Client: The target is an RNA binding protein from Staphylococcus saccharolyticus, possibly a single domain: MLSGKQMRYLRSLAHKIDPTFHVGKGGMNGNMTKQINEILKNHELVKIHILQNNFDDKNDLAQELASATQSELVQVIGSMIVLYKEVENNKEITLP

The starting nanobody, numbered sequentially along its chain, is: EVQLVESGGGLVQAGGSLRLSCVASGIIPLSDLLAWYRQPPGNERDWVATIYRSETYYADSVKGRFTVSRDNAKNTLYLQMNSLEPEDTATYYCWDQEYDIWGQGTLVTVSS

Modelled complex:
């Protein structure tokens, strides 16, 4: 579980990254989760753009995705979701 | 209208190899993030491999056997499939993540 200070630090980093992944017409499924998991092995922060607004609650989607990928939910702003997961190799982020 | 067109599928014996290609119609370049998915008969579409710029990612079931690559000069995405097994039988689709578009698929059948 991340501290408030750690979370604020991650959010400051998140504004500098471009979306790596978009969620569109197909919505989220287990296969997208697998793909995102592989990306998270190489990138401690991942920004995901939700292209469709047919989801009832983007916050619910974000929590489900964080749980399914065993990552921390850093931010939900507009159509963007930011996840953090400590990588085992090539760490680039030092949490305060 | 942009369409993705897969090719290279067919019938192959177990242990064999195939290379799939995916090109975009028209003049629109393929995006930075491209993926291959497959849909086995009677099943849901499964993620196979992704290329993001120069980074490649693979589903566990295909690691070491499949290689995804791209040729930007030819605006083409490739999937090299080696050591094919009957479980690899599926319709293979390419996907362009930025535009959220799919090809119509190319059938790969692997016989024992």
């Amino acid at each position: 579980m991340l501290s408030g200070k750690q979370m604020r630090y991650l959010r400051s980093l998140a504004h500098k990254i471009d979306p790596t992944f978009h969620v569109g017409k197909g919505g989220m499924n287990g296969n997208m989760t697998k793909q995102i998991n592989e990306i998270l092995k190489n990138h401690e922060l991942v920004k995901i753009h939700i292209l469709q607004n047919n989801f009832d609650d983007k916050n619910d989607l974000a929590q489900e995705l964080a749980s399914a990928t065993q990552s921390e939910l850093v931010q939900v702003i507009g159509s963007m979701i930011v996840l953090y997961k400590e990588v085992e190799n090539n760490k680039e982020i030092t949490l305060p | 209208e942009v369409q993705l067109v897969e090719s290279g599928g067919g019938l192959v014996q177990a242990g064999g190899s195939l290379r799939l290609s995916c090109v975009a119609s028209g003049i629109i370049p393929l995006s930075d993030l491209l993926a291959w998915y497959r849909q086995p008969p009677g099943n849901e579409r499964d993620w196979v491999a992704t290329i993001y710029r120069s980074e490649t990612y693979y589903a566990d079931s295909v690691k070491g056997r499949f290689t995804v690559s791209r040729d930007n000069a030819k605006n083409t995405l490739y999937l090299q499939m080696n050591s094919l097994e009957p479980e690899d039988t599926a319709t293979y689709y390419c996907w362009d993540q930025e535009y959220d578009i799919w090809g119509q698929g190319t059938l790969v059948t692997v016989s024992s």

Where do they meet?

Consultant: Along the target's strand and loops from Thr20 to Lys25, and a helix from Asn31 to Asn42, followed by His43. The nanobody's CDR3 meets the strand, while CDR2 and framework residues Tyr37, Arg45 and Trp47 cover the helix. All structures and binding changes here are computed predictions rather than observations.

Client: With that nanobody as the parent sequence, what about Leu33→Ile with Tyr58→Glu?

Consultant: Leu33, in CDR1, rests against target Thr20, and Tyr58, in CDR2, grazes target Glu38. Predicted binding is weaker, with no reliable pose. Glutamate may repel Glu38, or isoleucine's earlier branching may fit poorly.

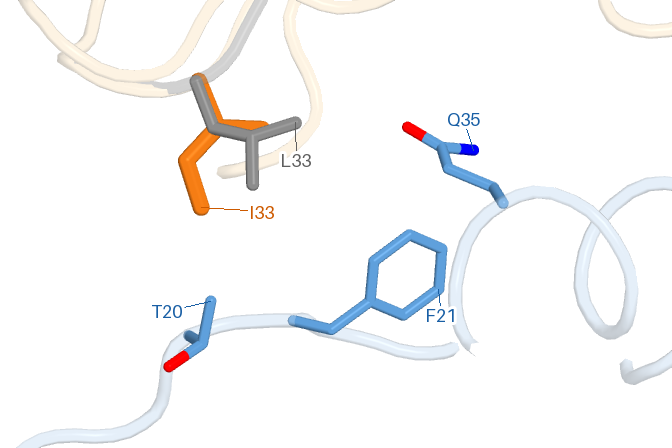
Leu33→Ile overlaid on the parent's pose near Thr20 and Phe21, with the old side chain gray, the new orange and target residues blue. Only one of the repeated predictions is pictured each time, with dashes for its possible hydrogen bonds; the discussion ignores those that don't recur across predictions.

Client: And Tyr57→Gln with Asp100→Glu?

Consultant: CDR2's Tyr57 lies across target Glu38, Ile39 and Asn42. CDR3's Asp100 touches target Gly24 and hydrogen-bonds to the Lys25 backbone. This mutant comes out behind in the prediction, its placement uncertain. Glutamine lacks the ring's broad surface, and glutamate may overshoot the backbone.

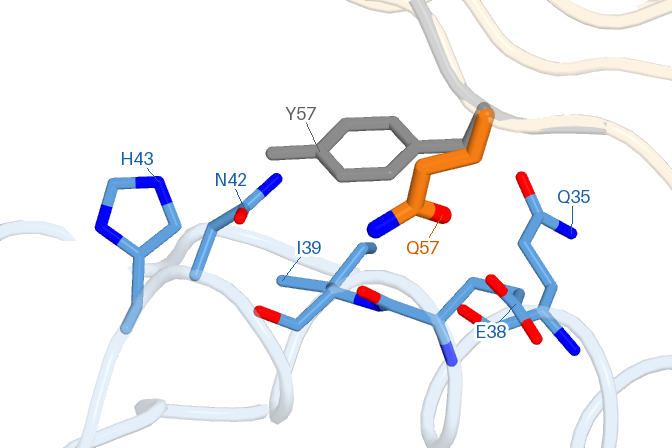
Tyr57→Gln overlaid on the parent's pose beside target Glu38, Ile39 and Asn42.

Client: What about Tyr57→Trp with Asp100→Ile?

Consultant: These replace the same helix and loop contacts. Predicted affinity decreases, and no dependable pose emerges. Isoleucine's side chain cannot hydrogen-bond, and tryptophan may be too bulky.

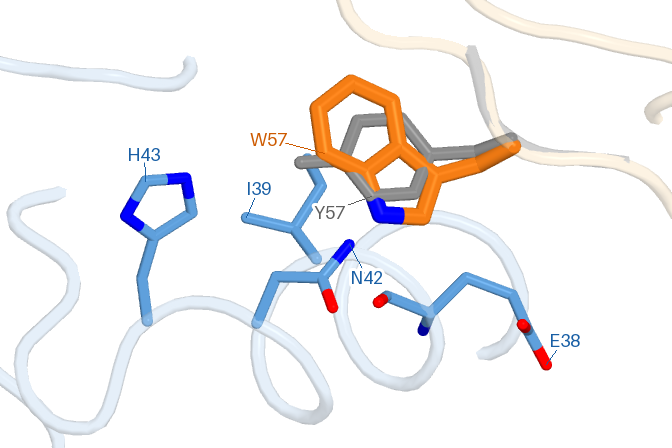
Tyr57→Trp overlaid on the parent's pose near target Ile39 and Asn42.

Client: Tyr57→His with Gln97→Asp?

Consultant: Besides the helix contact, this alters CDR3's Gln97, which touches target Phe21 and His22 and hydrogen-bonds to His22's backbone and side chain. The mutant is expected to be a weaker binder, with no settled pose. Aspartate cannot donate hydrogen bonds as an amide does, and histidine covers less helix; either might matter.

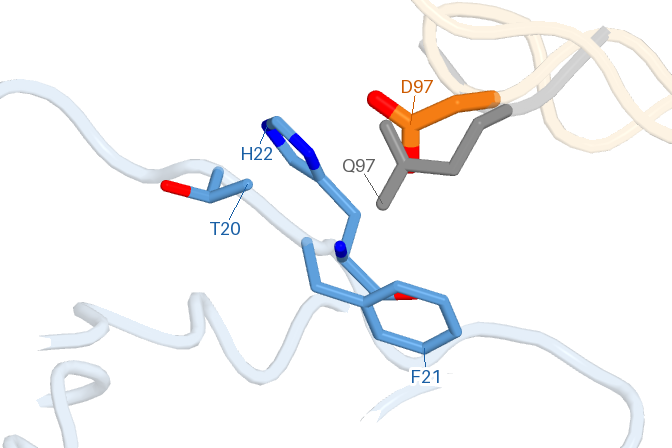
Gln97→Asp overlaid on the parent's pose beside target Phe21 and His22.

Client: How about Leu33→Ala with Trp95→Phe?

Consultant: Leu33 meets target Thr20, and CDR3's Trp95 leans on target Phe21. Predicted binding is weaker, and the pose is unreliable. Both side chains shrink, which probably leaves the strand less well covered.

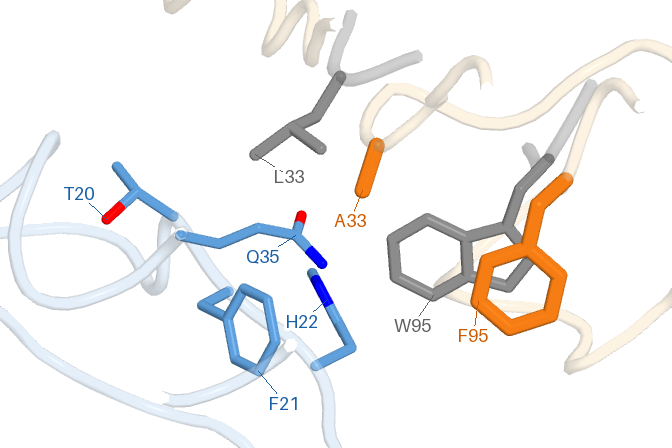
Leu33→Ala and Trp95→Phe near target Thr20 and Phe21.

Client: And Pro29→Ser with Gln97→Asn?

Consultant: CDR1's Pro29 has no lasting target contact, while Gln97 holds target Phe21 and His22. Predicted affinity increases greatly, and this mutant becomes the parent sequence.

Asn97 keeps both His22 hydrogen bonds but leaves Phe21, and Ser29 makes no steady contact. Binder Glu98 now touches His22, and Tyr57 gains a hydrogen bond to target Asn42, while binder Thr50 packs less against target Gln35. The shorter amide may seat the nanobody better, though serine could also help by relaxing CDR1.

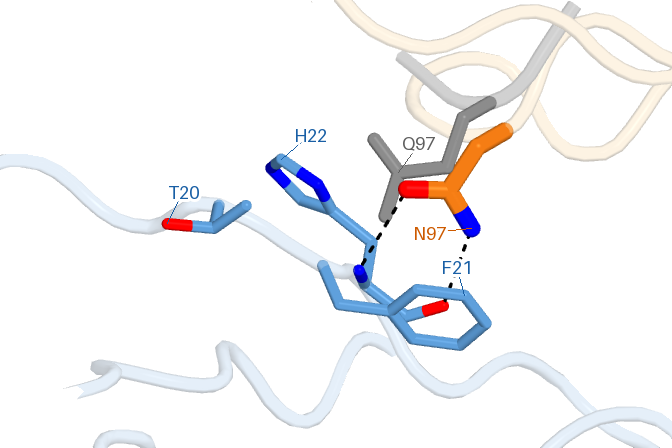
Gln97→Asn beside target Phe21 and His22.

Client: What happens with Glu55→Arg and Tyr58→Phe?

Consultant: CDR2's Glu55 touches and hydrogen-bonds to target His43; Tyr58 skims target Glu38. The mutant comes out far behind in the prediction, without a trustworthy pose. Reversing the charge plausibly spoils the histidine pairing, although the lost hydroxyl may contribute.

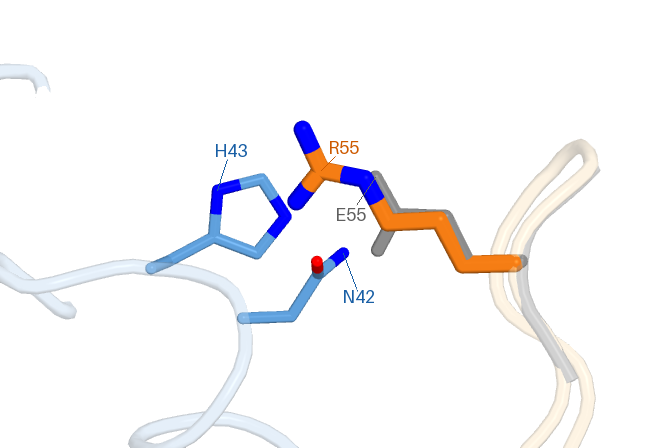
Glu55→Arg overlaid on the parent's pose near target Asn42 and His43.

Client: Leu30→Phe with Tyr52→Ser?

Consultant: CDR1's Leu30 makes no steady target contact, and CDR2's Tyr52 sits against target Thr20. Predicted binding is much weaker, with the placement unresolved. Serine probably leaves a gap at Thr20, or phenylalanine may disturb CDR1.

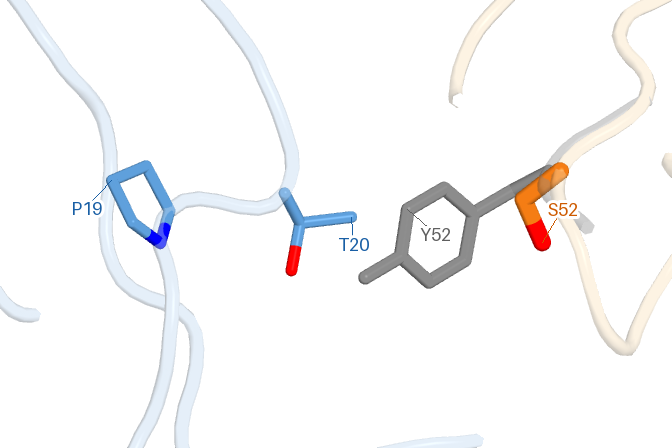
Tyr52→Ser overlaid on the parent's pose near target Pro19 and Thr20.

Client: What about Leu33→Phe with Tyr57→Asn?

Consultant: In this parent, Leu33 touches target Thr20 and Phe21, and Tyr57 both covers the helix and bonds to Asn42. Predicted affinity decreases sharply, and no convincing pose appears. Phenylalanine may crowd the strand, while asparagine is probably too short to replace tyrosine.

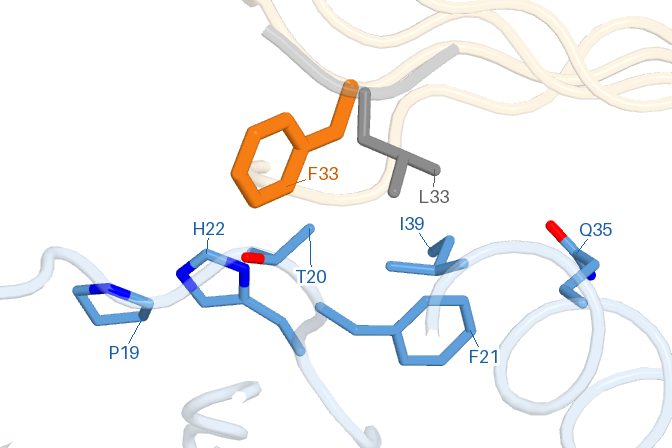
Leu33→Phe overlaid on the parent's pose near target Thr20 and Phe21.

Client: And Glu55→Ser with Tyr99→Lys?

Consultant: Glu55 pairs with target His43, while CDR3's Tyr99 has no consistent partner. This is expected to be a much weaker binder. Neither new residue holds a target contact, and Tyr57 loses its bond to target Asn42. That suggests Glu55 helps anchor CDR2 at the helix's end.

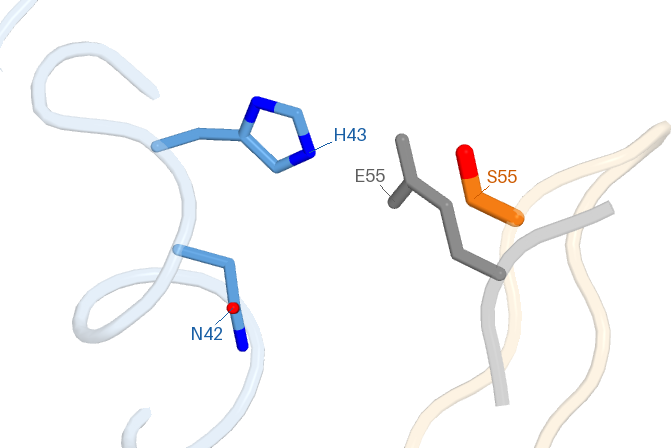
Glu55→Ser near target Asn42 and His43.

Client: How does Leu33→Arg with Glu98→Gln fare?

Consultant: Leu33 lies on target Thr20 and Phe21, and Glu98 on target His22. Predicted binding is far weaker. Arg33 reaches His22 and, like binder Tyr52, hydrogen-bonds to the target's Pro19 backbone; Gln98 only brushes target His22 and Leu51. Asn97 loses a bond to His22, and Tyr57 its bond to Asn42. The long, charged arginine may displace better interactions than it adds.

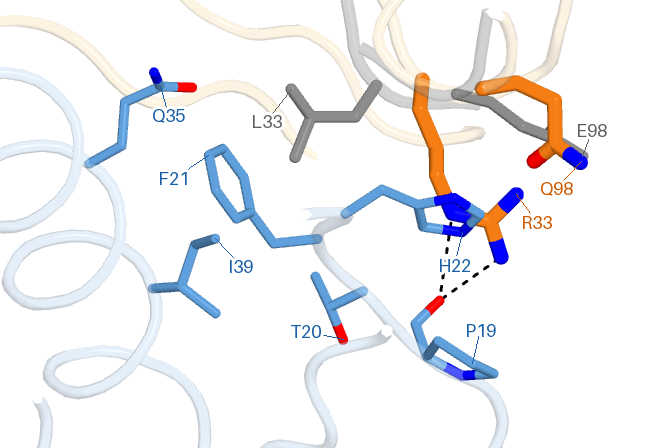
Leu33→Arg and Glu98→Gln near target Pro19, Thr20 and His22.

Client: Leu33→Lys with Tyr57→Phe?

Consultant: Leu33 covers target Thr20 and Phe21, and Tyr57's hydroxyl is available to bond with target Asn42. The mutant falls far behind in the prediction. Phe57 keeps the helix packing without that bond. Lys33 touches Thr20 and His22, and Asn97 again loses a His22 bond, hinting that long cations at 33 disturb it. Added contacts from binder Asp46, Trp47 and Thr50 to target Asn31 and Gln35 evidently do not compensate.

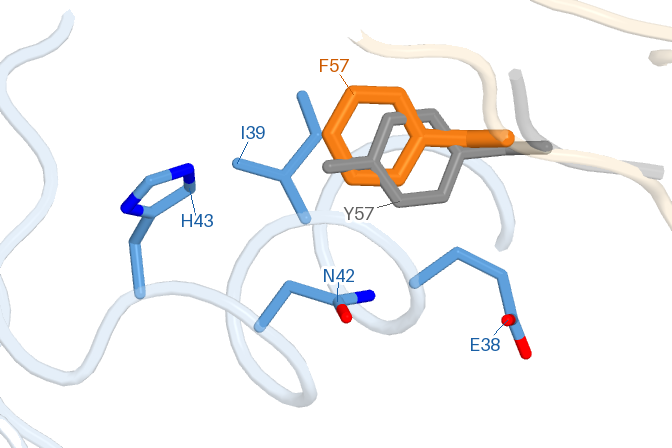
Tyr57→Phe beside target Glu38, Ile39 and Asn42.

Client: What about Tyr52→His with Glu98→Phe?

Consultant: Tyr52 meets target Thr20, and Glu98 meets target His22. Predicted affinity is essentially unchanged, so the parent sequence stays. Both new rings keep those contacts, suggesting that position 98 does not need a charge.

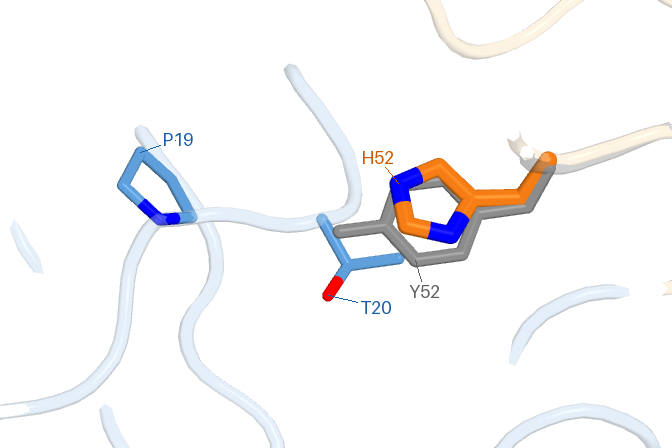
Tyr52→His near target Pro19 and Thr20.

Client: And Tyr52→Trp with Tyr99→Arg?

Consultant: Tyr52 rests on target Thr20, and Tyr99 has no stable target contact. Predicted binding is stronger, making this mutant the parent sequence. Trp52 still meets Thr20, and Arg99 finds no steady partner. The larger ring may cover threonine better, but the contacts do not reveal which mutation helps.

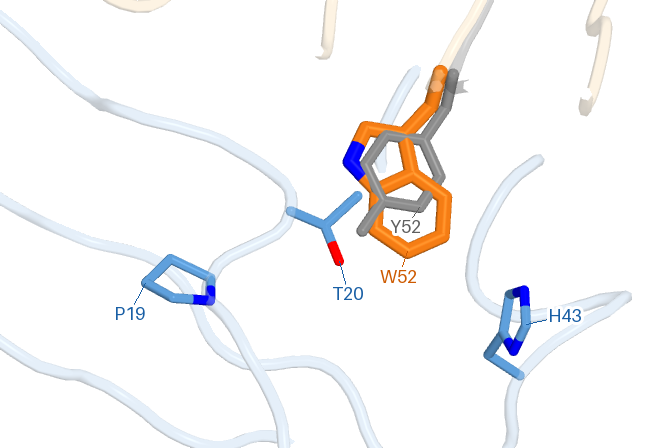
Tyr52→Trp near target Pro19, Thr20 and His43.

Client: How about Trp52→Phe with Glu98→Asp?

Consultant: Trp52 touches target Thr20, and Glu98 target His22. Predicted affinity decreases steeply. Phe52 reaches Thr20 and His43, Asp98 hydrogen-bonds to His22, and Asn97 touches target Phe21. However, two salt bridges disappear: binder Arg53 with target Asp18, and binder Lys63 with target Glu38. The nanobody may shift at a cost that outweighs the new contacts, even with binder Asp60 no longer near Glu38's like charge.

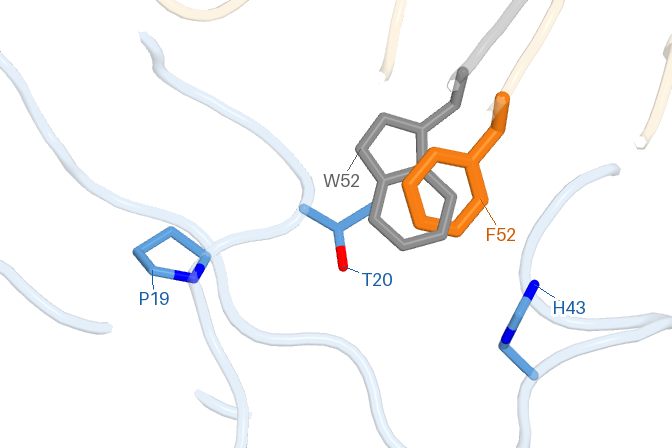
Trp52→Phe near target Thr20 and His43.

Client: Tyr57→Gln with Tyr58→Asn?

Consultant: Tyr57 spans target Glu38, Ile39 and Asn42, while Tyr58 just reaches Glu38. Expect a much weaker binder, with no credible pose. Removing both rings probably strips away too much packing, especially at 57.

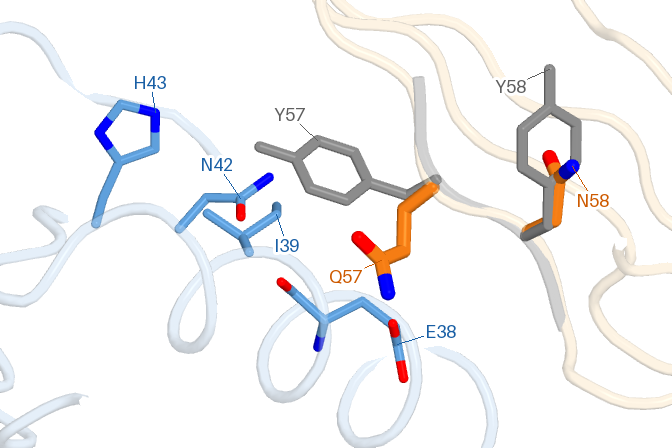
Tyr57→Gln and Tyr58→Asn overlaid on the parent's pose near target Glu38, Ile39 and Asn42.

Client: What about Leu33→Ile with Glu98→Asp?

Consultant: Leu33 contacts target Thr20 and Phe21, and Glu98 target His22. The mutant comes out well behind in the prediction, its pose undetermined. Both mutations look conservative, yet each also appears in an earlier weakened mutant, so branching at 33 and reach at 98 may both matter.

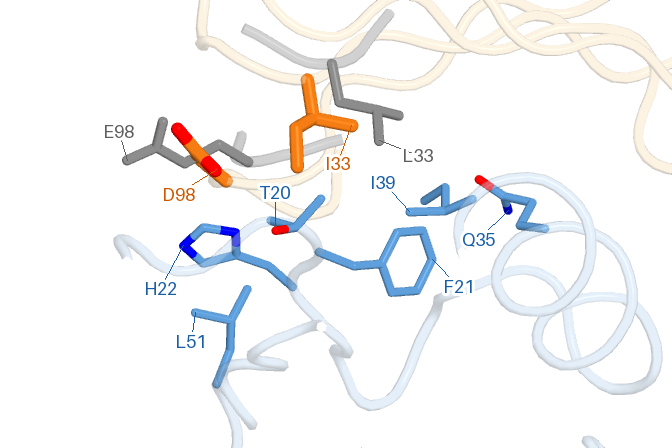
Leu33→Ile and Glu98→Asp near target Thr20, Phe21 and His22.

Client: And Tyr58→Trp with Glu98→Gln?

Consultant: Tyr58 grazes target Glu38, and Glu98 rests on target His22. Predicted binding stays about level, so the parent sequence is kept. The new residues make similar contacts, though Lys63 loses its salt bridge to Glu38. Gln98 seems tolerable, which points to arginine as the likelier problem in the earlier Leu33→Arg mutant.

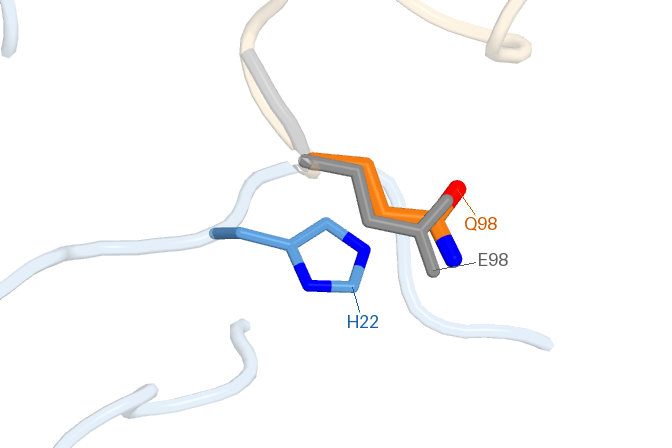
Glu98→Gln beside target His22.

Client: Which design is best overall?

Consultant: The one carrying Pro29→Ser, Tyr52→Trp, Gln97→Asn and Tyr99→Arg. It is expected to be a much stronger binder than the start, and its interface is modelled with confidence: EVQLVESGGGLVQAGGSLRLSCVASGIISLSDLLAWYRQPPGNERDWVATIWRSETYYADSVKGRFTVSRDNAKNTLYLQMNSLEPEDTATYYCWDNERDIWGQGTLVTVSS

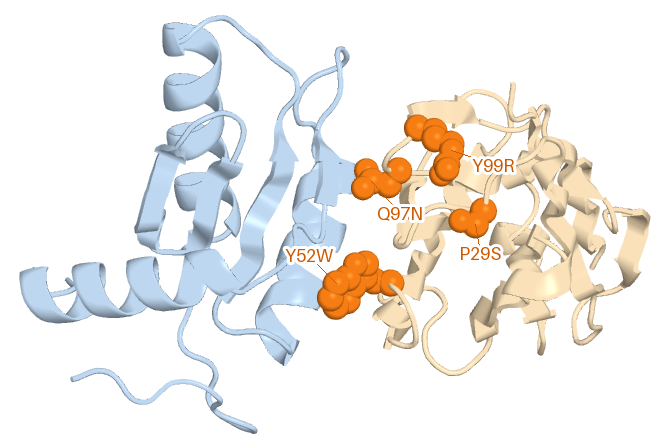
The final complex, with the target pale blue, the binder pale orange and side chains that differ from the start as orange spheres.

Client: So what does this target want from a binder?

Consultant: Because mutations come in pairs, individual preferences are inferences. Along the target's strand, the predictions favor Leu33 and Trp95 against Phe21, a large ring such as Trp52 on Thr20, and the short amide Asn97 hydrogen-bonding to His22. Glutamate, glutamine or phenylalanine can serve at binder position 98.

Along the target's helix, they favor Tyr57, with its ring on Glu38 and Ile39 and its hydroxyl toward Asn42, and Glu55 paired with His43. Binder Tyr37, Arg45, Trp47 and Thr50 hold target Asn31 and Gln35, and Arg53 and Lys63 supply salt bridges, though none of these is varied.

The predictions argue against replacing Leu33, Glu55 or Tyr57, against serine or phenylalanine at 52, and against aspartate at 97 or 98. Extra hydrogen bonds appear to be a poor trade when they disturb the existing hold on His22 and Asn42.